# Substitutions in a nanobody against a Variovorax barstar domain protein

Target, from a barstar (barnase inhibitor) domain-containing protein of an unclassified Variovorax: MVWDAFSDSLWSGIHELSSEEVLIVWHGYPDLKAGDPECFKRVREILNEIAQTLSNPAYGAGKKVHLLVALVEPA

Starting nanobody: QVQLQESGGGLVQAGGSLRLSCAVSGSSFSIVAMDWYRQAPGKQRELVASLHSDGPTNYADSVKGRFTITRDNAKNTVYLQMNSLKPEDTAVYYCHALLEISRAFGIYAYYWGQGTQVTVSS

In silico complex, binder last:
């Protein structure tokens, strides 16, 4: 996995949305956490980083996106 | 730039009809579901109708039998047909999309359109 490309693609894709509020829901986290905990940790870190930088208009050319991330267990 | 564009709002007399449209263009992410919400002044935003990519629909009890959500896959557009409108249907109507961010990691996003005003006068 090329983590920088994954991170940049997510950031760009979310930044391009026409909304200033975005809710991320992570349904698949329990399977990943159990089967590949290092990958889970890395994806979680990337999501946190994206949430911080998207909320700062200095990174987004004057646009900020309020990104909330919810870890959701399957029903 | 990905756009959720609502249209079809306006002023209508009670008993009348409106058709709202929500068109999607240029998304980097696959769209799994599209919903209509509404928010009247001083009230919480409420779900009106939902349509999943696999076909099921749901409606709020207050609009059942009067509102219909449909999809035109060729136009990548979702419609809300609103019949027998009442003053209590007055609200800003929002399109709300569920996007598949990463299928591999099971990551999804919800985001909102800009909203379109519907005003029903008596």
């Amino acid at each position: 996995m090329v983590w920088d490309a994954f991170s940049d693609s997510l950031w760009s894709g979310i930044h391009e949305l026409s909304s200033e509020e975005v809710l991320i829901v992570w349904h698949g986290y329990p399977d990943l956490k159990a089967g590949d905990p290092e990958c889970f940790k890395r994806v979680r870190e990337i999501l946190n980083e994206i949430a911080q930088t998207l909320s700062n208009p200095a990174y987004g050319a004057g646009k900020k996106v309020h990104l909330l991330v919810a870890l959701v267990e399957p029903a | 730039q990905v756009q959720l564009q609502e249209s079809g709002g306006g002023l209508v007399q009670a008993g009348g009809s409106l058709r709202l449209s929500c068109a999607v263009s240029g998304s980097s992410f696959s769209i799994v579901a599209m919903d209509w919400y509404r928010q009247a002044p001083g009230k919480q935003r409420e779900l009106v109708a939902s349509l999943h990519s696999d076909g099921p629909t749901n409606y709020a009890d207050s609009v059942k039998g009067r509102f219909t959500i449909t999809r035109d896959n060729a136009k990548n557009t979702v419609y809300l047909q609103m019949n027998s409108l009442k003053p209590e249907d007055t609200a800003v109507y929002y399109c709300h999309a569920l996007l598949e961010i990463s299928r591999a990691f099971g990551i999804y996003a919800y985001y909102w359109g800009q909203g379109t005003q519907v005003t029903v006068s008596s």

The site combines a target strand, Glu21 to Trp26, with neighboring helices and loops. The nanobody's CDR3 runs along this strand, while its N-terminus meets target residues Glu16 to Ser18. Numbering is sequential along each chain, without an antibody scheme. All structures and outcomes here are computed predictions, and real binding may differ.

## Tyr111→Trp

Nanobody Tyr111, in CDR3, rests against the target's loop residues Leu17 and Ser19. With tryptophan, the candidate ranks level with the starting sequence, which remains the working design. The larger ring touches the same residues, and nanobody Val2 gains a hydrogen bond to target Ser18 without evident benefit.

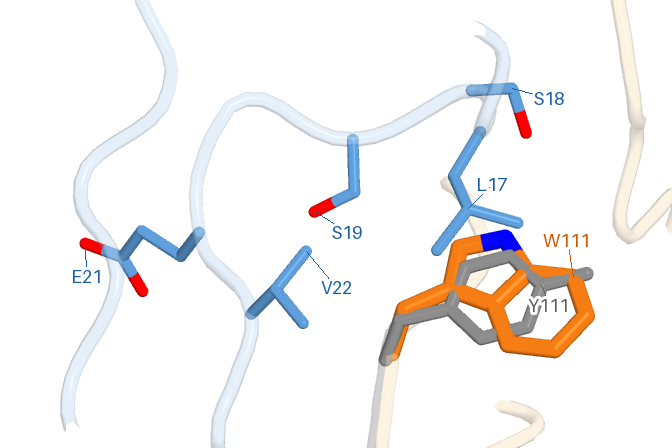
Tyr111→Trp near target Leu17, Ser18 and Ser19, with the old side chain gray, the new one orange and target residues blue. Throughout, dashed lines are the polar contacts of just the one model drawn; the text follows the consensus of the predictions, so the two can differ.

## Tyr111→Thr

Small, polar threonine replaces the same ring beside target Leu17 and Ser19. Predicted affinity hardly moves, and tyrosine stays. Threonine keeps only the Leu17 contact, suggesting that touching Ser19 adds little in this design.

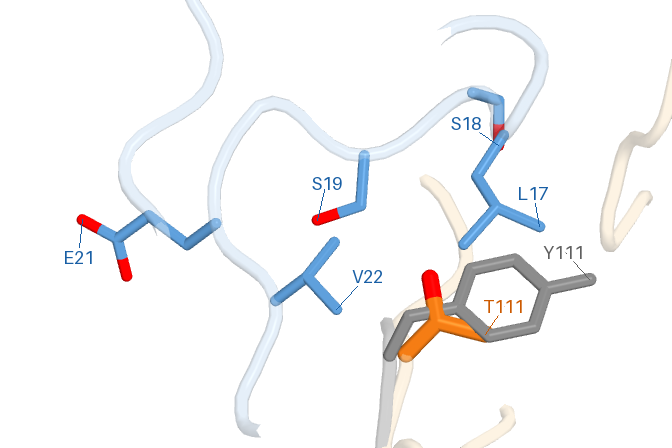
Tyr111→Thr beside target Leu17, Ser18 and Ser19.

## Ile101→Leu

CDR3 residue Ile101 touches Leu10 on a target helix. Predicted affinity rises with leucine, and this candidate becomes the working design. Leu101 reaches target Ile14 and Ile24 as well as Leu10. Branching farther from the backbone probably suits this hydrophobic patch between helix and strand.

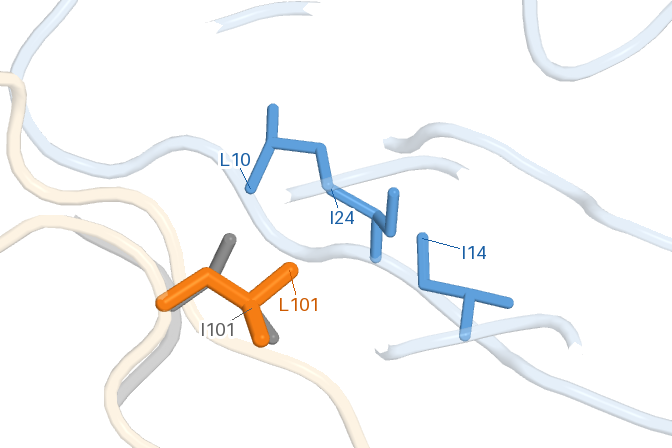
Ile101→Leu among target Leu10, Ile14 and Ile24.

## Phe105→Trp

In CDR3, Phe105 nestles among target Trp3, Phe6, Leu32, Cys39 and Val43, with a backbone hydrogen bond to Trp26. The tryptophan candidate scores below the working design and is set aside. The nanobody adopts a different pose, with Trp105 only grazing target Ile24 and Val25. The double ring may be too large for the pocket.

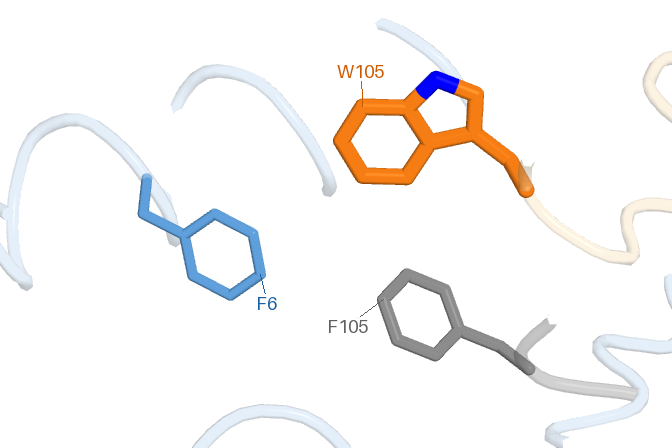
Phe105→Trp with target Phe6, the two designs superimposed.

## Leu101→Tyr

Tyrosine takes the place of the leucine touching target Leu10, Ile14 and Ile24. The substitution is predicted to diminish binding, so leucine stays. The pose changes, and Tyr101 meets target Leu17 instead. A rigid ring with a polar tip seems poorly suited to the original patch.

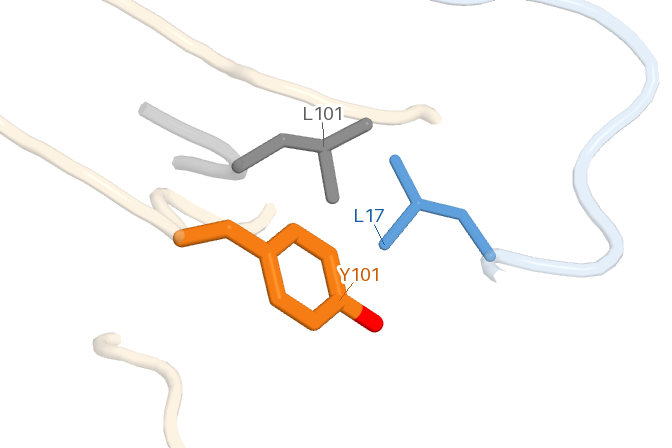
Leu101→Tyr with target Leu17, the two designs superimposed.

## Leu101→Phe

Phenylalanine brings a ring without a hydroxyl to Leu101's place among target Leu10, Ile14 and Ile24. This candidate ranks lower and is dropped. Phe101 touches target Leu10, Gly13 and Ile14. Nanobody Ile107 and Tyr111 gain contacts, but Phe29, Phe105 and Tyr110 lose target Gly13, Leu32 and Leu23, respectively. The ring's bulk probably unsettles its neighbors.

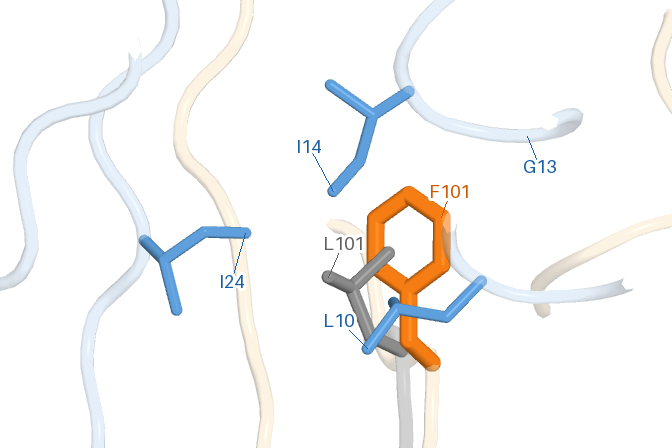
Leu101→Phe among target Leu10, Gly13, Ile14 and Ile24.

## Tyr111→Trp alongside Leu101

Tyr111 still lies against target Leu17 and Ser19 when tryptophan is tried in the Leu101 design. The substitution is predicted to stabilize the complex and joins the working design. Trp111 has the same partners, while nanobody Leu99 loses touch with target Leu17. These contacts do not explain the gain, but the earlier neutral result suggests that the surrounding sequence matters.

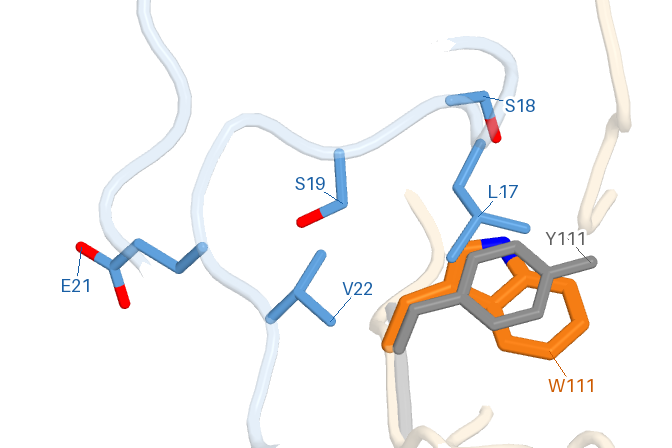
Tyr111→Trp in the Leu101 design, near target Leu17, Ser18 and Ser19.

## Ile107→Tyr

CDR3 residue Ile107 leans against Trp26 of the target strand. With tyrosine, predicted affinity falls sharply, and isoleucine is kept. No reliable pose emerges, so the reason is uncertain. A long aromatic side chain may not fit where the compact isoleucine does.

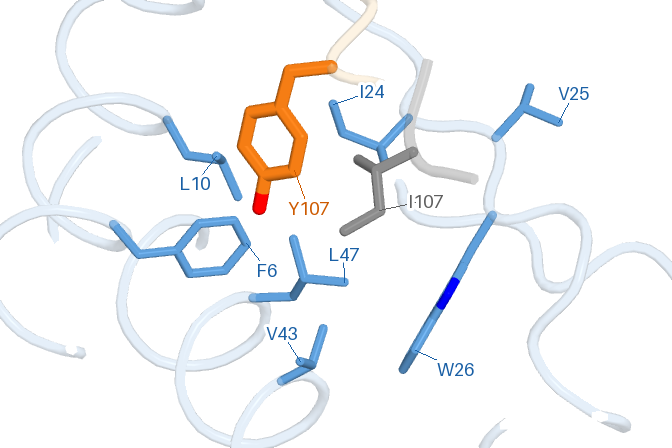
Ile107→Tyr overlaid on the working design's pose, near target Phe6, Ile24 and Trp26.

## Leu101→Met

In the current working design, Leu101's clear contact is target Ile14. Methionine scores about the same and is not adopted. It touches target Leu10, Gly13 and Ile14, and nanobody Ile107 picks up target Ile24. A flexible hydrophobic chain appears acceptable here, although the added contacts bring no advantage.

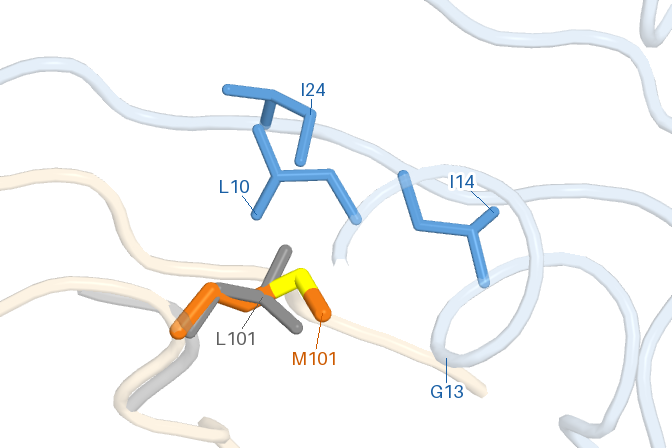
Leu101→Met among target Leu10, Gly13, Ile14 and Ile24.

## Ala109→Ile

Ala109, in CDR3, only brushes target Val22, Leu23 and Ile24. The isoleucine candidate ranks far lower, so alanine remains. Ile109 contacts target Ile14, Val22 and Ile24, and nanobody Leu101 regains Ile24. The extra contacts leave the loss unexplained, though the larger side chain may crowd the paired strands.

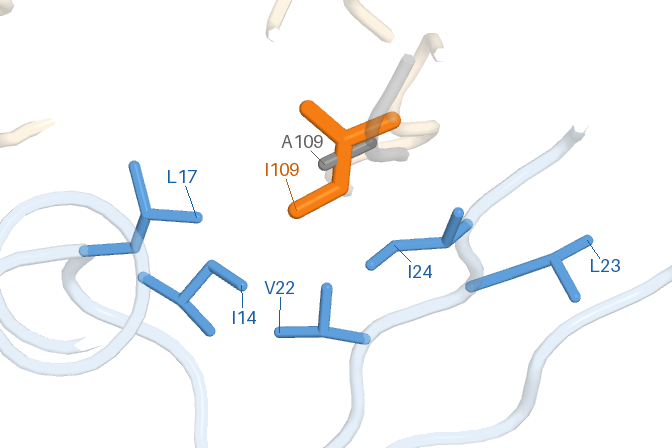
Ala109→Ile near target Ile14, Val22, Leu23 and Ile24.

## Ile107→Thr

Threonine offers a similarly branched but smaller, polar replacement for the isoleucine against target Trp26. It is predicted to destabilize the complex severely and is discarded. The nanobody's placement is too uncertain to read contacts from. Together with the tyrosine result, this suggests a need for both moderate size and nonpolar character.

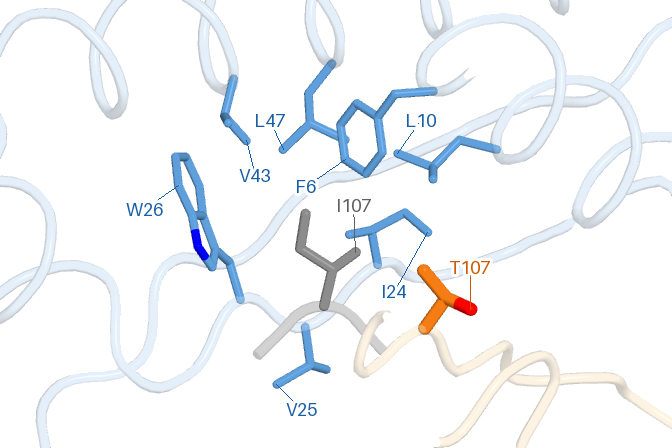
Ile107→Thr overlaid on the working design's pose, near target Phe6, Ile24 and Trp26.

## Trp111→Gln

Glutamine replaces the ring that covers target Leu17 and Ser19. Predicted affinity falls steeply, and tryptophan stays. Gln111 keeps Leu17 and hydrogen-bonds to target Ser18, but loses Ser19, while nanobody Val2 gives up a hydrogen bond to Ser18. Because threonine was tolerated earlier, losing the ring may not be the whole story, and disturbance around Ser18 could contribute.

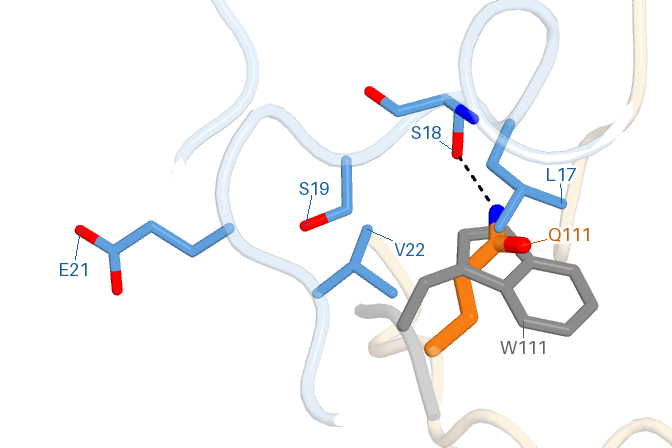
Trp111→Gln beside target Leu17, Ser18 and Ser19.

## Tyr110→Gly

In CDR3, Tyr110 pairs its backbone with target Leu23 and lays its ring across Leu23 and Val25. Glycine scores below the working design and is not kept. The backbone hydrogen bond survives, but the side-chain contacts vanish. Uncovering this hydrophobic surface and making the strand more flexible probably both carry a cost.

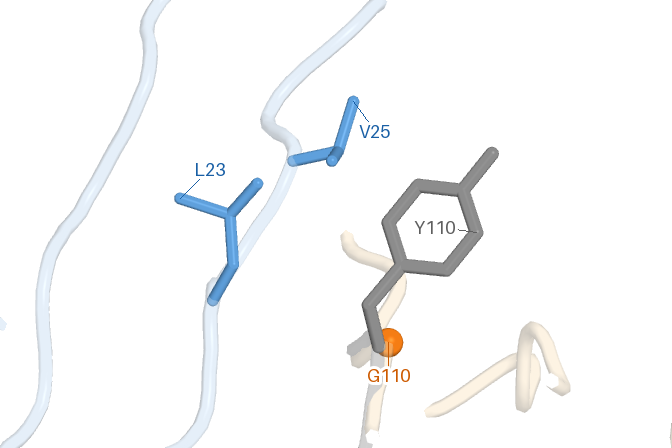
Tyr110→Gly over target Leu23 and Val25.

## Phe105→Leu

Leucine is tried where Phe105 touches target Met1, Trp3, Phe6, Leu32, Cys39 and Val43. The ranking is essentially unchanged, and phenylalanine stays. Leu105 retains Phe6, Val43 and the backbone hydrogen bond to Trp26. That core may be enough, making the pocket more tolerant of a smaller hydrophobic residue than of tryptophan.

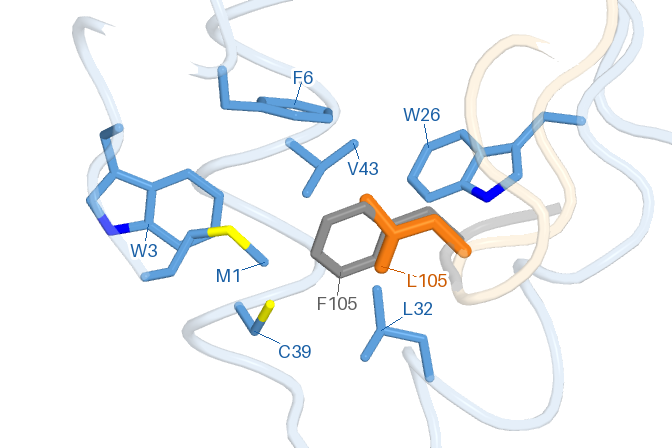
Phe105→Leu among target Trp3, Phe6, Trp26, Leu32, Cys39 and Val43.

## Gly106→Ile

CDR3 residue Gly106 forms a backbone hydrogen bond with target His27. Isoleucine is predicted to diminish binding greatly, so glycine is retained. Ile106 bonds to the backbone of target Val25 instead and touches Val25 and His27. The shifted pairing suggests that the original arrangement depends on glycine's small size or backbone freedom.

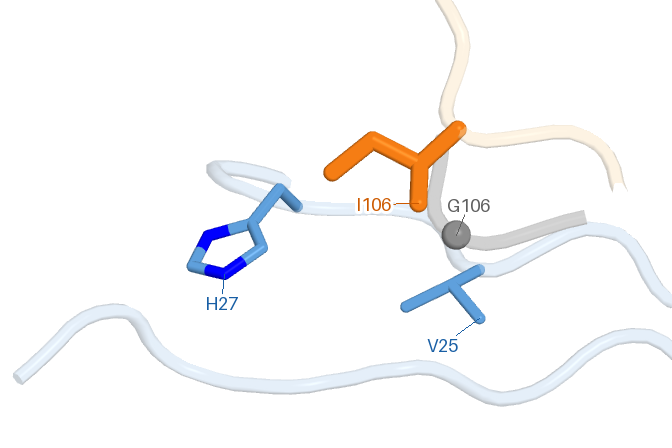
Gly106→Ile near target Val25 and His27, the two designs superimposed.

## Ser102→Phe

Ser102, in CDR3, makes only glancing contact with the target's helical Phe6. Phenylalanine ranks higher and enters the working design. Its ring settles against Phe6, and nanobody Gln3 picks up contact with target Ser18. The gain plausibly comes from covering an aromatic surface that serine could scarcely reach.

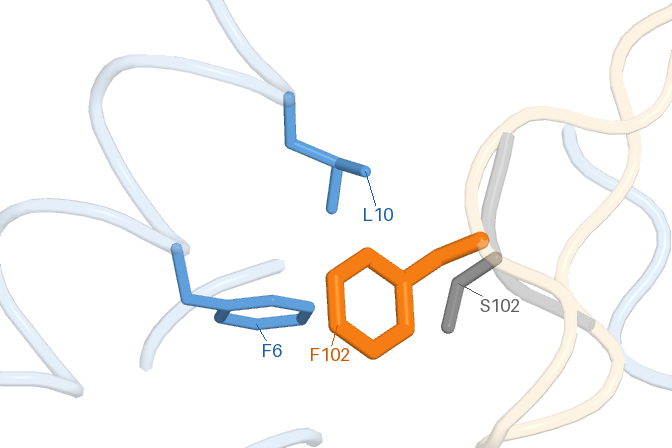
Ser102→Phe near target Phe6 and Leu10.

## Leu101→Trp

Leu101 now touches target Leu10 and Ile14. The tryptophan candidate scores far below the working design, and leucine remains. No dependable pose is found, but the result fits the earlier signs that aromatic rings are too bulky here.

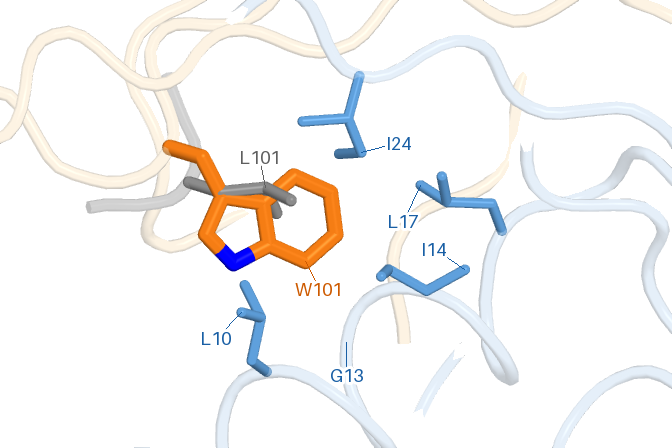
Leu101→Trp near target Leu10, Gly13, Ile14, Leu17 and Ile24.

## The resulting design

The best design carries Ile101→Leu, Ser102→Phe and Tyr111→Trp. It ranks far above the starting nanobody, and its predicted interface is moderately confident.

Final nanobody: QVQLQESGGGLVQAGGSLRLSCAVSGSSFSIVAMDWYRQAPGKQRELVASLHSDGPTNYADSVKGRFTITRDNAKNTVYLQMNSLKPEDTAVYYCHALLELFRAFGIYAYWWGQGTQVTVSS

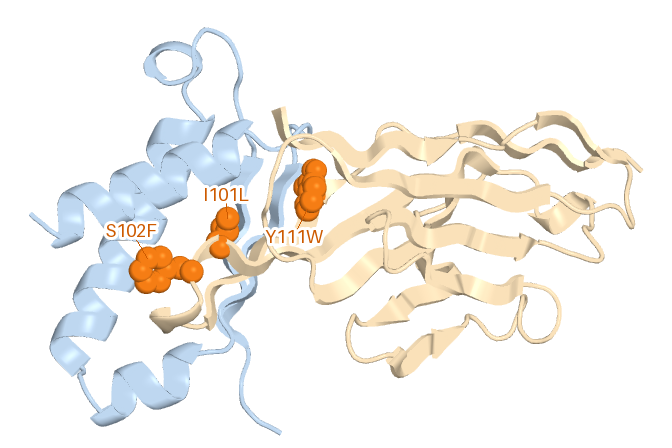
The whole final complex, with the target pale blue, the nanobody pale orange and the substituted side chains as orange spheres.

## What this target wants from a binder

The predictions favor a CDR3 that pairs with the target's strand edge through the backbones of Gly106, Tyr108 and Tyr110, while the nanobody's Val2 holds the target's Glu16 to Ser18. Along CDR3, they favor glycine at 106, small alanine at 109, isoleucine at 107 against target Trp26, and tyrosine at 110 covering target Leu23 and Val25.

Hydrophobic side chains need to match their spaces. Nanobody position 101 suits leucine or methionine near target Leu10 and Ile14, and position 102 benefits from phenylalanine against target Phe6. Position 105 accepts phenylalanine or leucine between target Phe6 and Val43. Tryptophan is favored at 111, over target Leu17 and Ser19, though its advantage appears only with Leu101 present.

The predictions disfavor aromatic rings at 101, tryptophan at 105, added bulk at 106 or 109, tyrosine or threonine at 107, glycine at 110 and glutamine at 111. Extra contacts alone are a poor guide to predicted affinity at this site.